Minibinder mutations against thioredoxin domain-containing protein 17

Target sequence: MAGRIPQLQVENCAELFEKIEEQKGKRIFVMFIGAIDETGDSWCPDCVRAEPNVEKAVENFQGDKNAAVFILAIVGDRPTWKDPNNEFRVHEKLRLKSIPTLMEWNTTKEPLGDEQCQKAELVESFFE

Starting binder sequence: NEDEEMLEEFDQFFDFLKKELVEFLDSQGSVTESQKQEILYNFRSFQRRQRDELEERLERRRQQQQ

Backbone model:
Amino acid sequence: MAGRIPQLQVENCAELFEKIEEQKGKRIFVMFIGAIDETGDSWCPDCVRAEPNVEKAVENFQGDKNAAVFILAIVGDRPTWKDPNNEFRVHEKLRLKSIPTLMEWNTTKEPLGDEQCQKAELVESFFE
Amino acid sequence: NEDEEMLEEFDQFFDFLKKELVEFLDSQGSVTESQKQEILYNFRSFQRRQRDELEERLERRRQQQQ
């Protein structure tokens, strides 16, 4: 609790926006990734490569840890994500085009896309 | 070399642990898919942290041998 920002996990848009509202007033970081498959492997290699960067940046967060939260949003398995009607793709407040995507809610900051999330320095700066 | 072999052994051990964990979770009728996702994601995060620690230890050893 003290020393680390809280990490939450959601698996649909309804859960995501419920958590965002519950955490209103904090800095809210959201990373969108693919689900782990039935064998325990990720179907999203870019997500796998990006996860260490994000995990390290969250661990090293220098701001007020009581005023920030990290949300991991699972967008589904590969067929679910590739469906153009996937709720994360079509939701008016998200309109995701790729995963992984890292964003800070309620800011004008540009989200980091799949290639950018794989660059540790960019991810570190994102949490500054 | 020896460092590469240790990392390979580490990876093989954790792959074995992951497979055992998946089989166990699948055998538990009360474990939901959402719970499985959370547990497996946390396992992957744990493995990554342990692998980073091993790599750092090996790097320190290499520097001490120079």
């Amino acid at each position: 609790m003290a020393g680390r920002i809280p990490q939450l996990q959601v698996e649909n848009c309804a859960e995501l926006f419920e958590k965002i509202e519950e955490q209103k007033g904090k800095r809210i970081f959201v990373m969108f990734i693919g689900a782990i498959d039935e064998t325990g492997d990720s179907w999203c290699p870019d997500c796998v490569r990006a996860e260490p960067n994000v995990e390290k940046a969250v661990e090293n967060f220098q701001g007020d840890k009581n005023a920030a939260v990290f949300i991991l949003a699972i967008v589904g398995d590969r067929p679910t994500w590739k469906d153009p009607n996937n709720e994360f793709r079509v939701h008016e407040k998200l309109r995701l085009k790729s995963i992984p995507t890292l964003m800070e809610w309620n800011t004008t900051k540009e989200p980091l896309g799949d290639e950018q999330c794989q660059k540790a320095e960019l991810v570190e700066s994102f949490f500054e | 070399n020896e460092d590469e072999e240790m990392l390979e052994e580490f990876d093989q051990f954790f792959d074995f642990l992951k497979k055992e964990l998946v089989e166990f979770l699948d055998s538990q009728g009360s474990v939901t898919e959402s719970q499985k996702q959370e547990i497996l994601y946390n396992f992957r995060s744990f493995q990554r942290r342990q692998r980073d620690e091993l790599e750092e230890r090996l790097e320190r050893r290499r520097q001490q041998q120079q």

The site on thioredoxin domain-containing protein 17 combines hydrophobic strand residues (I33, L72, I74), a loop running from G34 to S42, and a helix bearing E51, P52, E55, K56 and E59. The 66-residue binder meets it mainly with its second helix. All structures and outcomes here are computed, and none has been tested by experiment.

Mutations always name binder residues, and target residues are marked as such. Each round is compared with the working design, the best so far, which changes only where stated.

Round 1 is Q37H+S45K. Q37 rests on target A35 and I36 and hydrogen-bonds to the latter's backbone, while S45 hydrogen-bonds to target E55. The pair is predicted to impair binding. H37 adds contact with target I74 and K45 lies against target E55, but both hydrogen bonds vanish, which may be the cost.

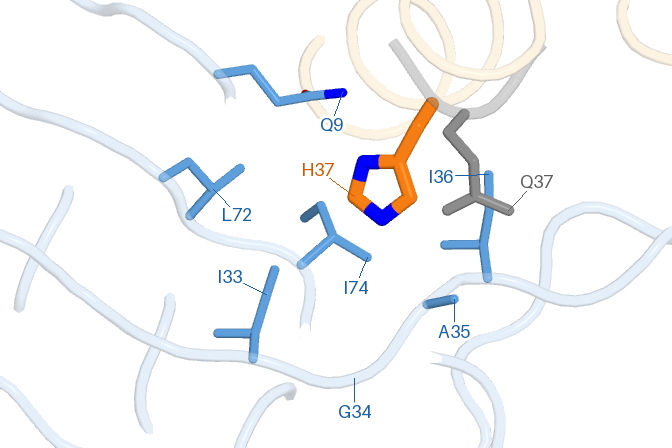
Q37H in gray (old) and orange (new), with target residues including A35, I36 and I74 in blue. Only one of the repeated predictions is pictured each time, with dashes for its possible hydrogen bonds; a bond that most other predictions lack is treated as absent in the text.

Round 2 tries R48M, replacing an arginine that touches target P52 and forms salt bridges with target E51 and E55. This is predicted to impair binding. Methionine keeps only the proline contact, and S45 loses its hydrogen bond. Leaving both glutamates uncovered probably outweighs new loop contacts from V22 and K36.

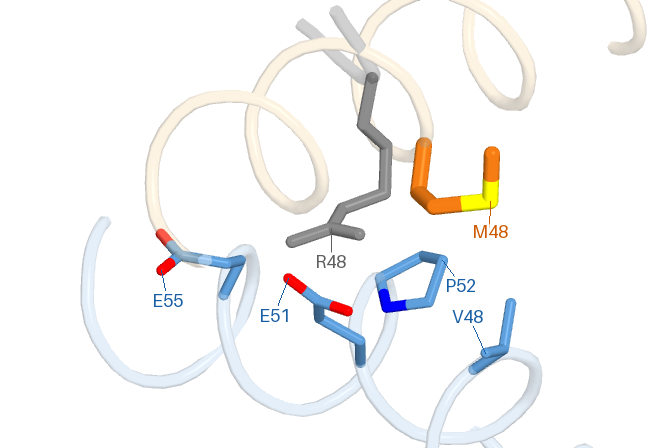
R48M with target V48, E51, P52 and E55.

Round 3 combines S34N+L40M+R48K. S34 hydrogen-bonds to target E11, L40 leans on target I36, and R48 bridges the two glutamates. The combination is predicted to impair binding severely. The binder has no reliable placement, so the loss cannot be traced to one mutation.

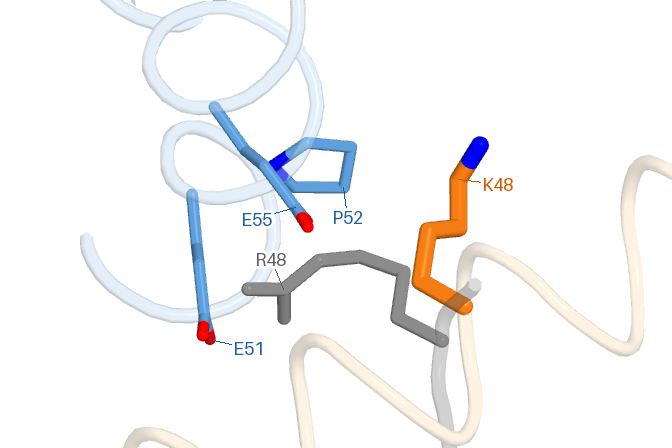
R48K with target E51, P52 and E55.

Round 4 makes R48Y, again changing the partner of target E51, P52 and E55. Tyrosine is predicted to improve binding and enters the working design. It lies across all three and hydrogen-bonds to target E51. Elsewhere, D52 gains a salt bridge to target K56 and K36 bonds to the backbone of target E38, though D15 nears the like-charged target D41. A broad ring with a polar tip plausibly covers this helix better than arginine or methionine.

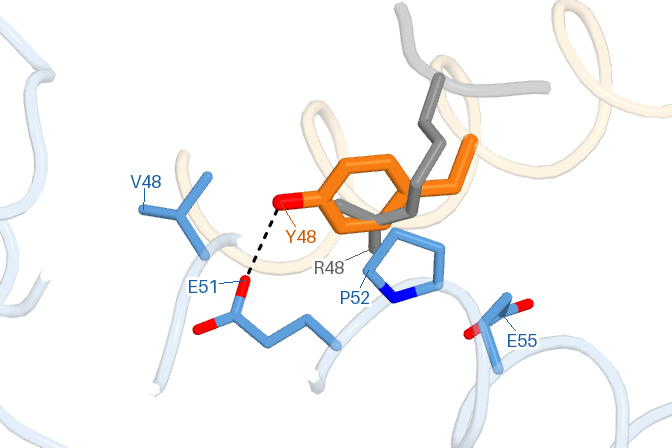
R48Y with target V48, E51, P52 and E55.

Round 5 is Y41W+R44Y+R49L. Y41 sits on target I33 and L72, and R44 touches target I36 and pairs with target E51. R49 pairs with target E55 and E59, near target R4. A large impairment of binding is predicted, with no dependable bound arrangement. Removing two arginines from an acidic surface could be responsible, as could tryptophan's bulk.

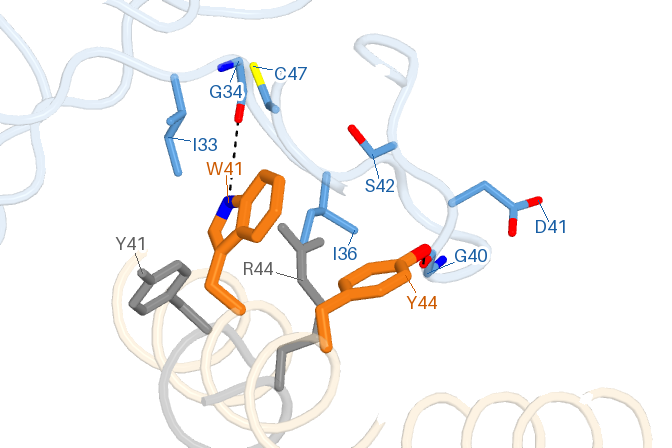
Y41W and R44Y with target residues including I33, I36 and D41.

Round 6 tests E38Q, where the glutamate only grazes target Q9. Predicted binding is essentially unchanged, and E38 stays. Glutamine makes the same marginal contact, suggesting that this charge matters little here.

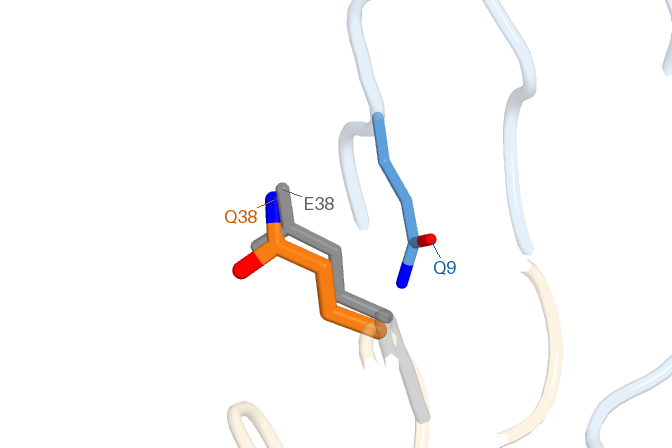
E38Q with target Q9.

Round 7 introduces K36E at a lysine that hydrogen-bonds to the backbone of target E38. The reversal is predicted to impair binding greatly, and the model cannot settle on a complex. Glutamate cannot donate that bond and may be repelled by the acidic loop.

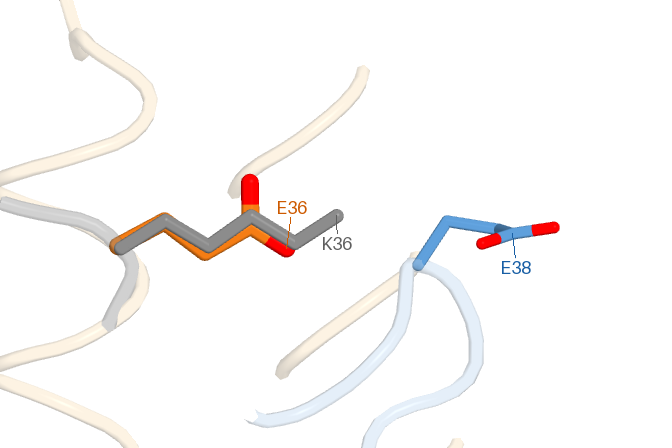
K36E, overlaid on the earlier design's pose, with target E38.

Round 8 brings D26S+Y41F+E56R. D26 brushes target E38, Y41 contacts target I33 and L72, and E56 pairs with target K56. Together they are predicted to improve binding, and all three join the working design. F41 reaches target I33, I36, L72 and I74, while S26 and R56 make no lasting contact. The hydrogen bonds from K36 and Y48 disappear, so neither seems essential. Dropping the hydroxyl may suit the hydrophobic patch, though removing two acids could also help against this acidic site.

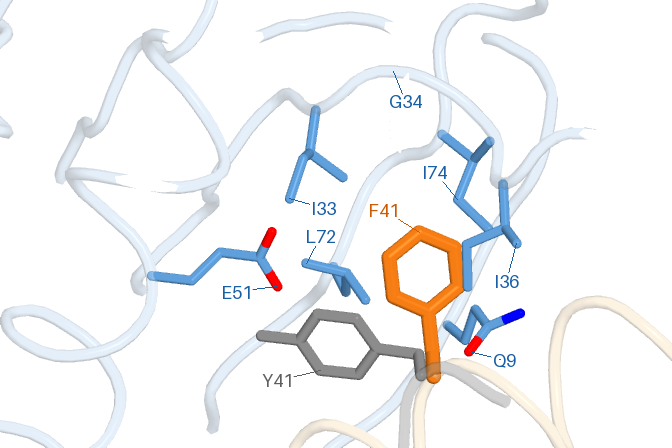
Y41F with target residues including I33, I36, L72 and I74.

Round 9 applies K18Q+L40Q+R44M. K18 touches target G40 and pairs with target D41. L40 and R44 both rest on target I36, and R44 also pairs with target E51. The set is predicted to impair binding sharply and yields no trustworthy docking. It removes the charges behind two salt bridges and makes a hydrophobic contact polar, any of which might matter.

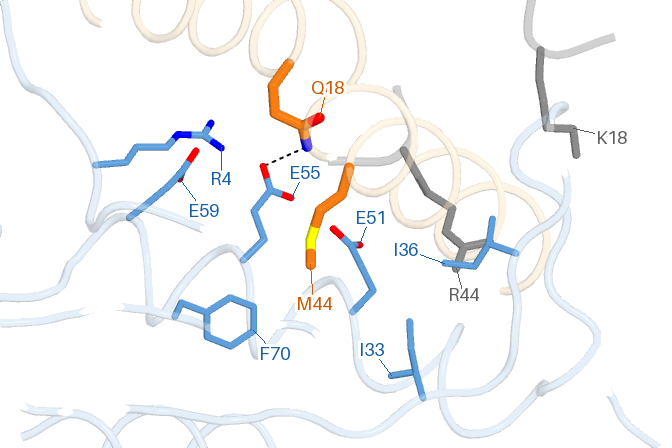
R44M and K18Q with target residues including I36, E51 and E55.

Round 10 pairs E38Q+Q47R. E38 now lies against target Q9, and Q47 has no consistent partner. These are predicted to improve binding and pass into the working design. Q38 keeps its contact and R47 makes none, while R49 settles against target R4 and D15 no longer crowds target D41. Since E38Q alone was neutral in an earlier background, R47 or the overall gain in positive charge may be helping, but the contacts do not settle it.

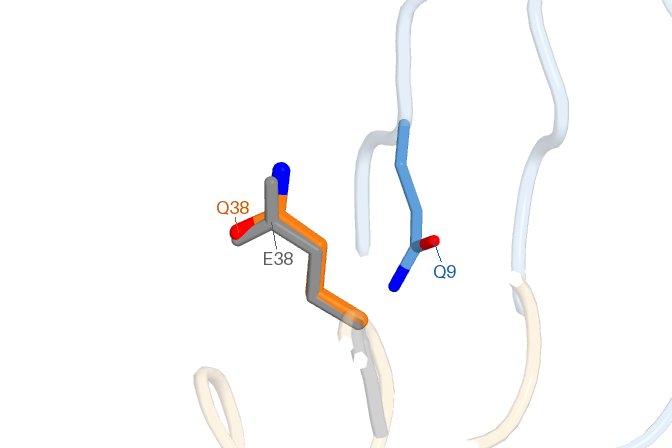
E38Q with target Q9.

Round 11 is V22M+Q37R. V22 touches target T39, and Q37 holds target A35 and I36, including the backbone hydrogen bond. The changes are predicted to impair binding heavily. M22 spreads over target E38, T39 and G40, and K18 gains a backbone bond to target T39. R37 trades its loop contacts for a salt bridge with target E11. As in round 1, losing glutamine's bond is a plausible cause, though it is not isolated.

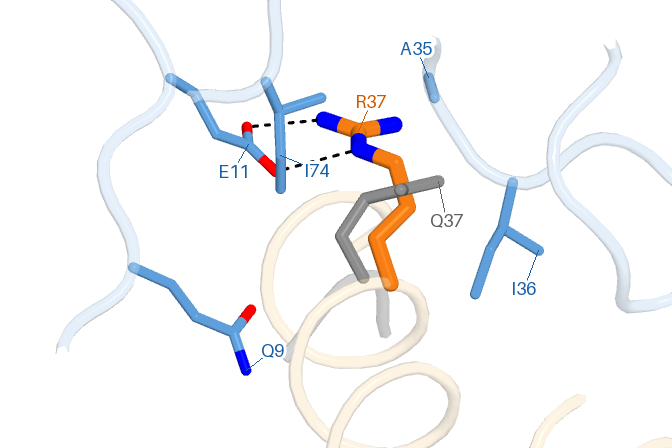
Q37R with target Q9, E11, A35, I36 and I74.

Round 12 makes Q38R+Y48R. Q38 contacts target Q9, and Y48 covers target E51, P52 and E55. The model predicts impaired binding. R38 scarcely reaches its partner. R48 regains both salt bridges, but D52 loses its own and R49 packs less widely. This fits round 4, where tyrosine appears to support the neighboring contacts better.

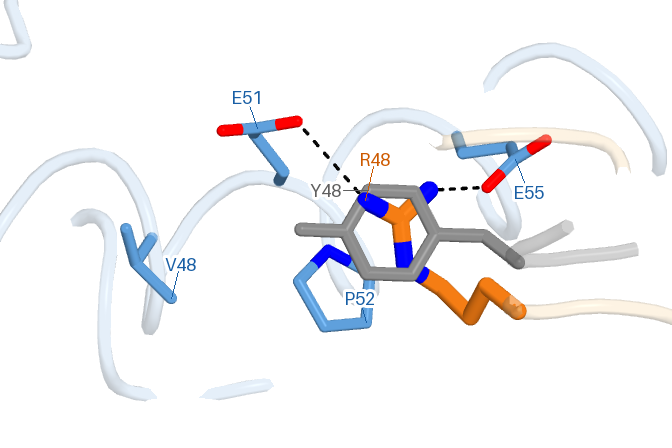
Y48R with target V48, E51, P52 and E55.

Round 13 tries F41I+D52P. F41 fills the hydrophobic patch, and D52 pairs with target K56. Predicted binding is greatly impaired. I41 touches target Q9, I36 and I74 but gives up target I33 and L72, and binder P52 has no stable contact. Isoleucine may be too short, and proline probably distorts the helix.

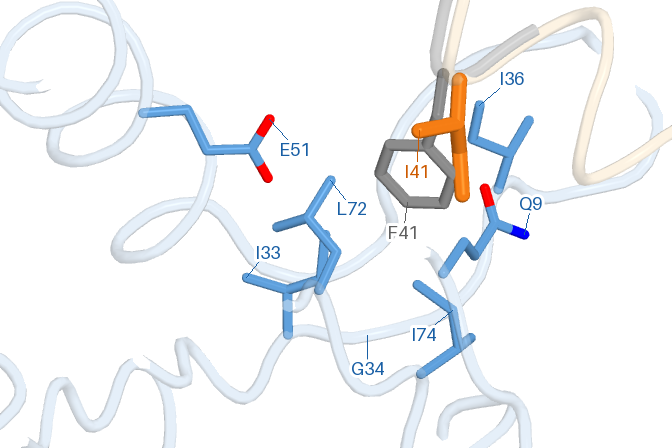
F41I with target residues including Q9, I33, I36, L72 and I74.

Round 14 tests R49Y. The arginine forms salt bridges with target E55 and E59 while lying against the like-charged target R4. The swap is predicted to impair binding. Tyrosine touches only target M1 and E59, suggesting that the salt bridges are worth more than relief from the nearby positive charge.

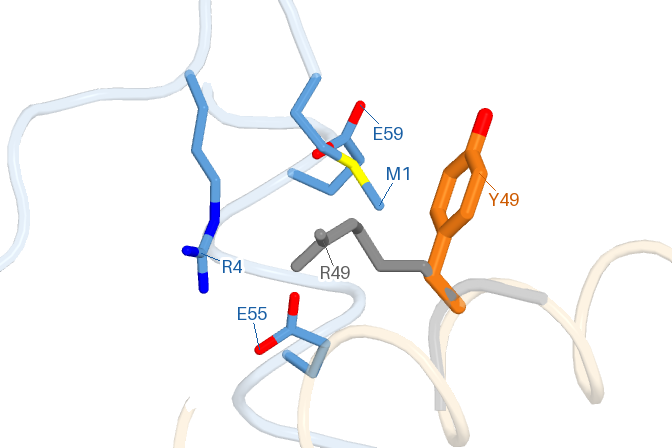
R49Y with target M1, R4, E55 and E59.

Round 15 combines S45F+R49K. S45 hydrogen-bonds to target E55, and R49 bridges target E55 and E59. Predicted binding stays about level, and neither is kept. F45 lies on target E51, E55 and L72, while K49 retains the salt bridge to target E59 only. Y48 regains its hydrogen bond, but R44 leaves target I36. Added packing may offset the lost polar contacts.

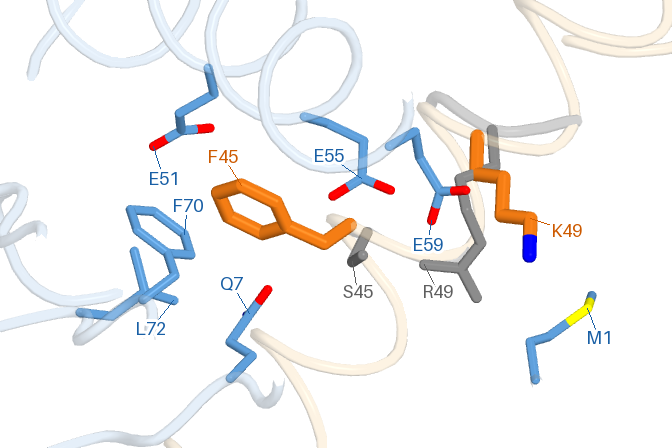
R49K and S45F with target residues including E51, E55, E59 and L72.

Round 16 is S34N+F41K. S34 hydrogen-bonds to target E11, and F41 contacts target I33, I36, L72 and I74. The result is predicted to impair binding badly. N34 touches its partner without the bond. K41 hydrogen-bonds to target Q7 and keeps only target L72 from the patch. A charge probably suits that surface poorly, although N34 may share the blame.

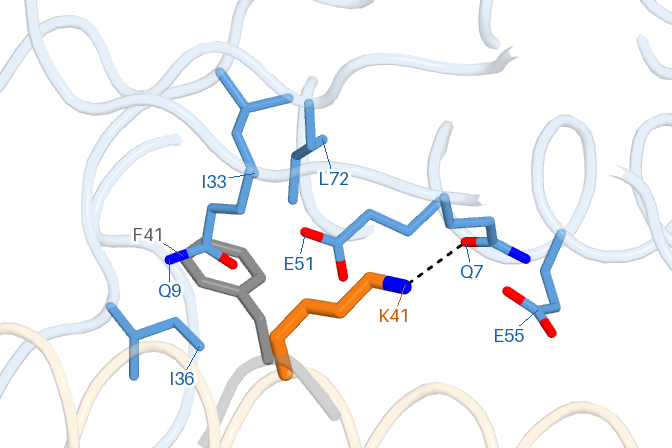
F41K with target residues including Q7, I33, I36 and L72.

The best design comes from round 10 and carries D26S+E38Q+Y41F+Q47R+R48Y+E56R. It has a confidently modelled interface and is predicted to bind far better than the start.

Final binder sequence: NEDEEMLEEFDQFFDFLKKELVEFLSSQGSVTESQKQQILFNFRSFRYRQRDELERRLERRRQQQQ

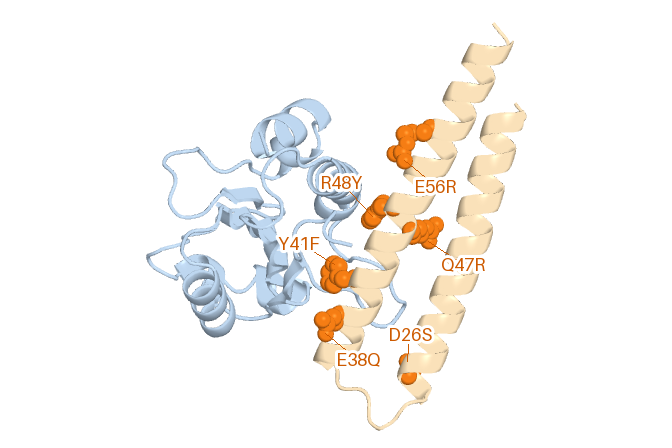
The final complex, with the target pale blue, the binder pale orange and the side chains that differ from the start as orange spheres.

The predictions favor two aromatic anchors on the binder: phenylalanine at 41 for target I33, I36, L72 and I74, and tyrosine at 48 across target E51, P52 and E55. Around them they favor positive side chains facing target acids, with K18 at target D41, R44 at target E51 and R49 at target E55 and E59, plus D52 opposite target K56. They also favor keeping S34 and Q37 for hydrogen bonds and L40 against target I36. Apart from positions 48 and 49, these preferences rest on combined mutations. Positions 38 and 45 appear to tolerate some change.

The clearest things to avoid are glutamate at 36, methionine at 48 and tyrosine at 49. Less directly, the predictions count against tryptophan, isoleucine or lysine at 41, replacing Q37, and proline within the binding helix.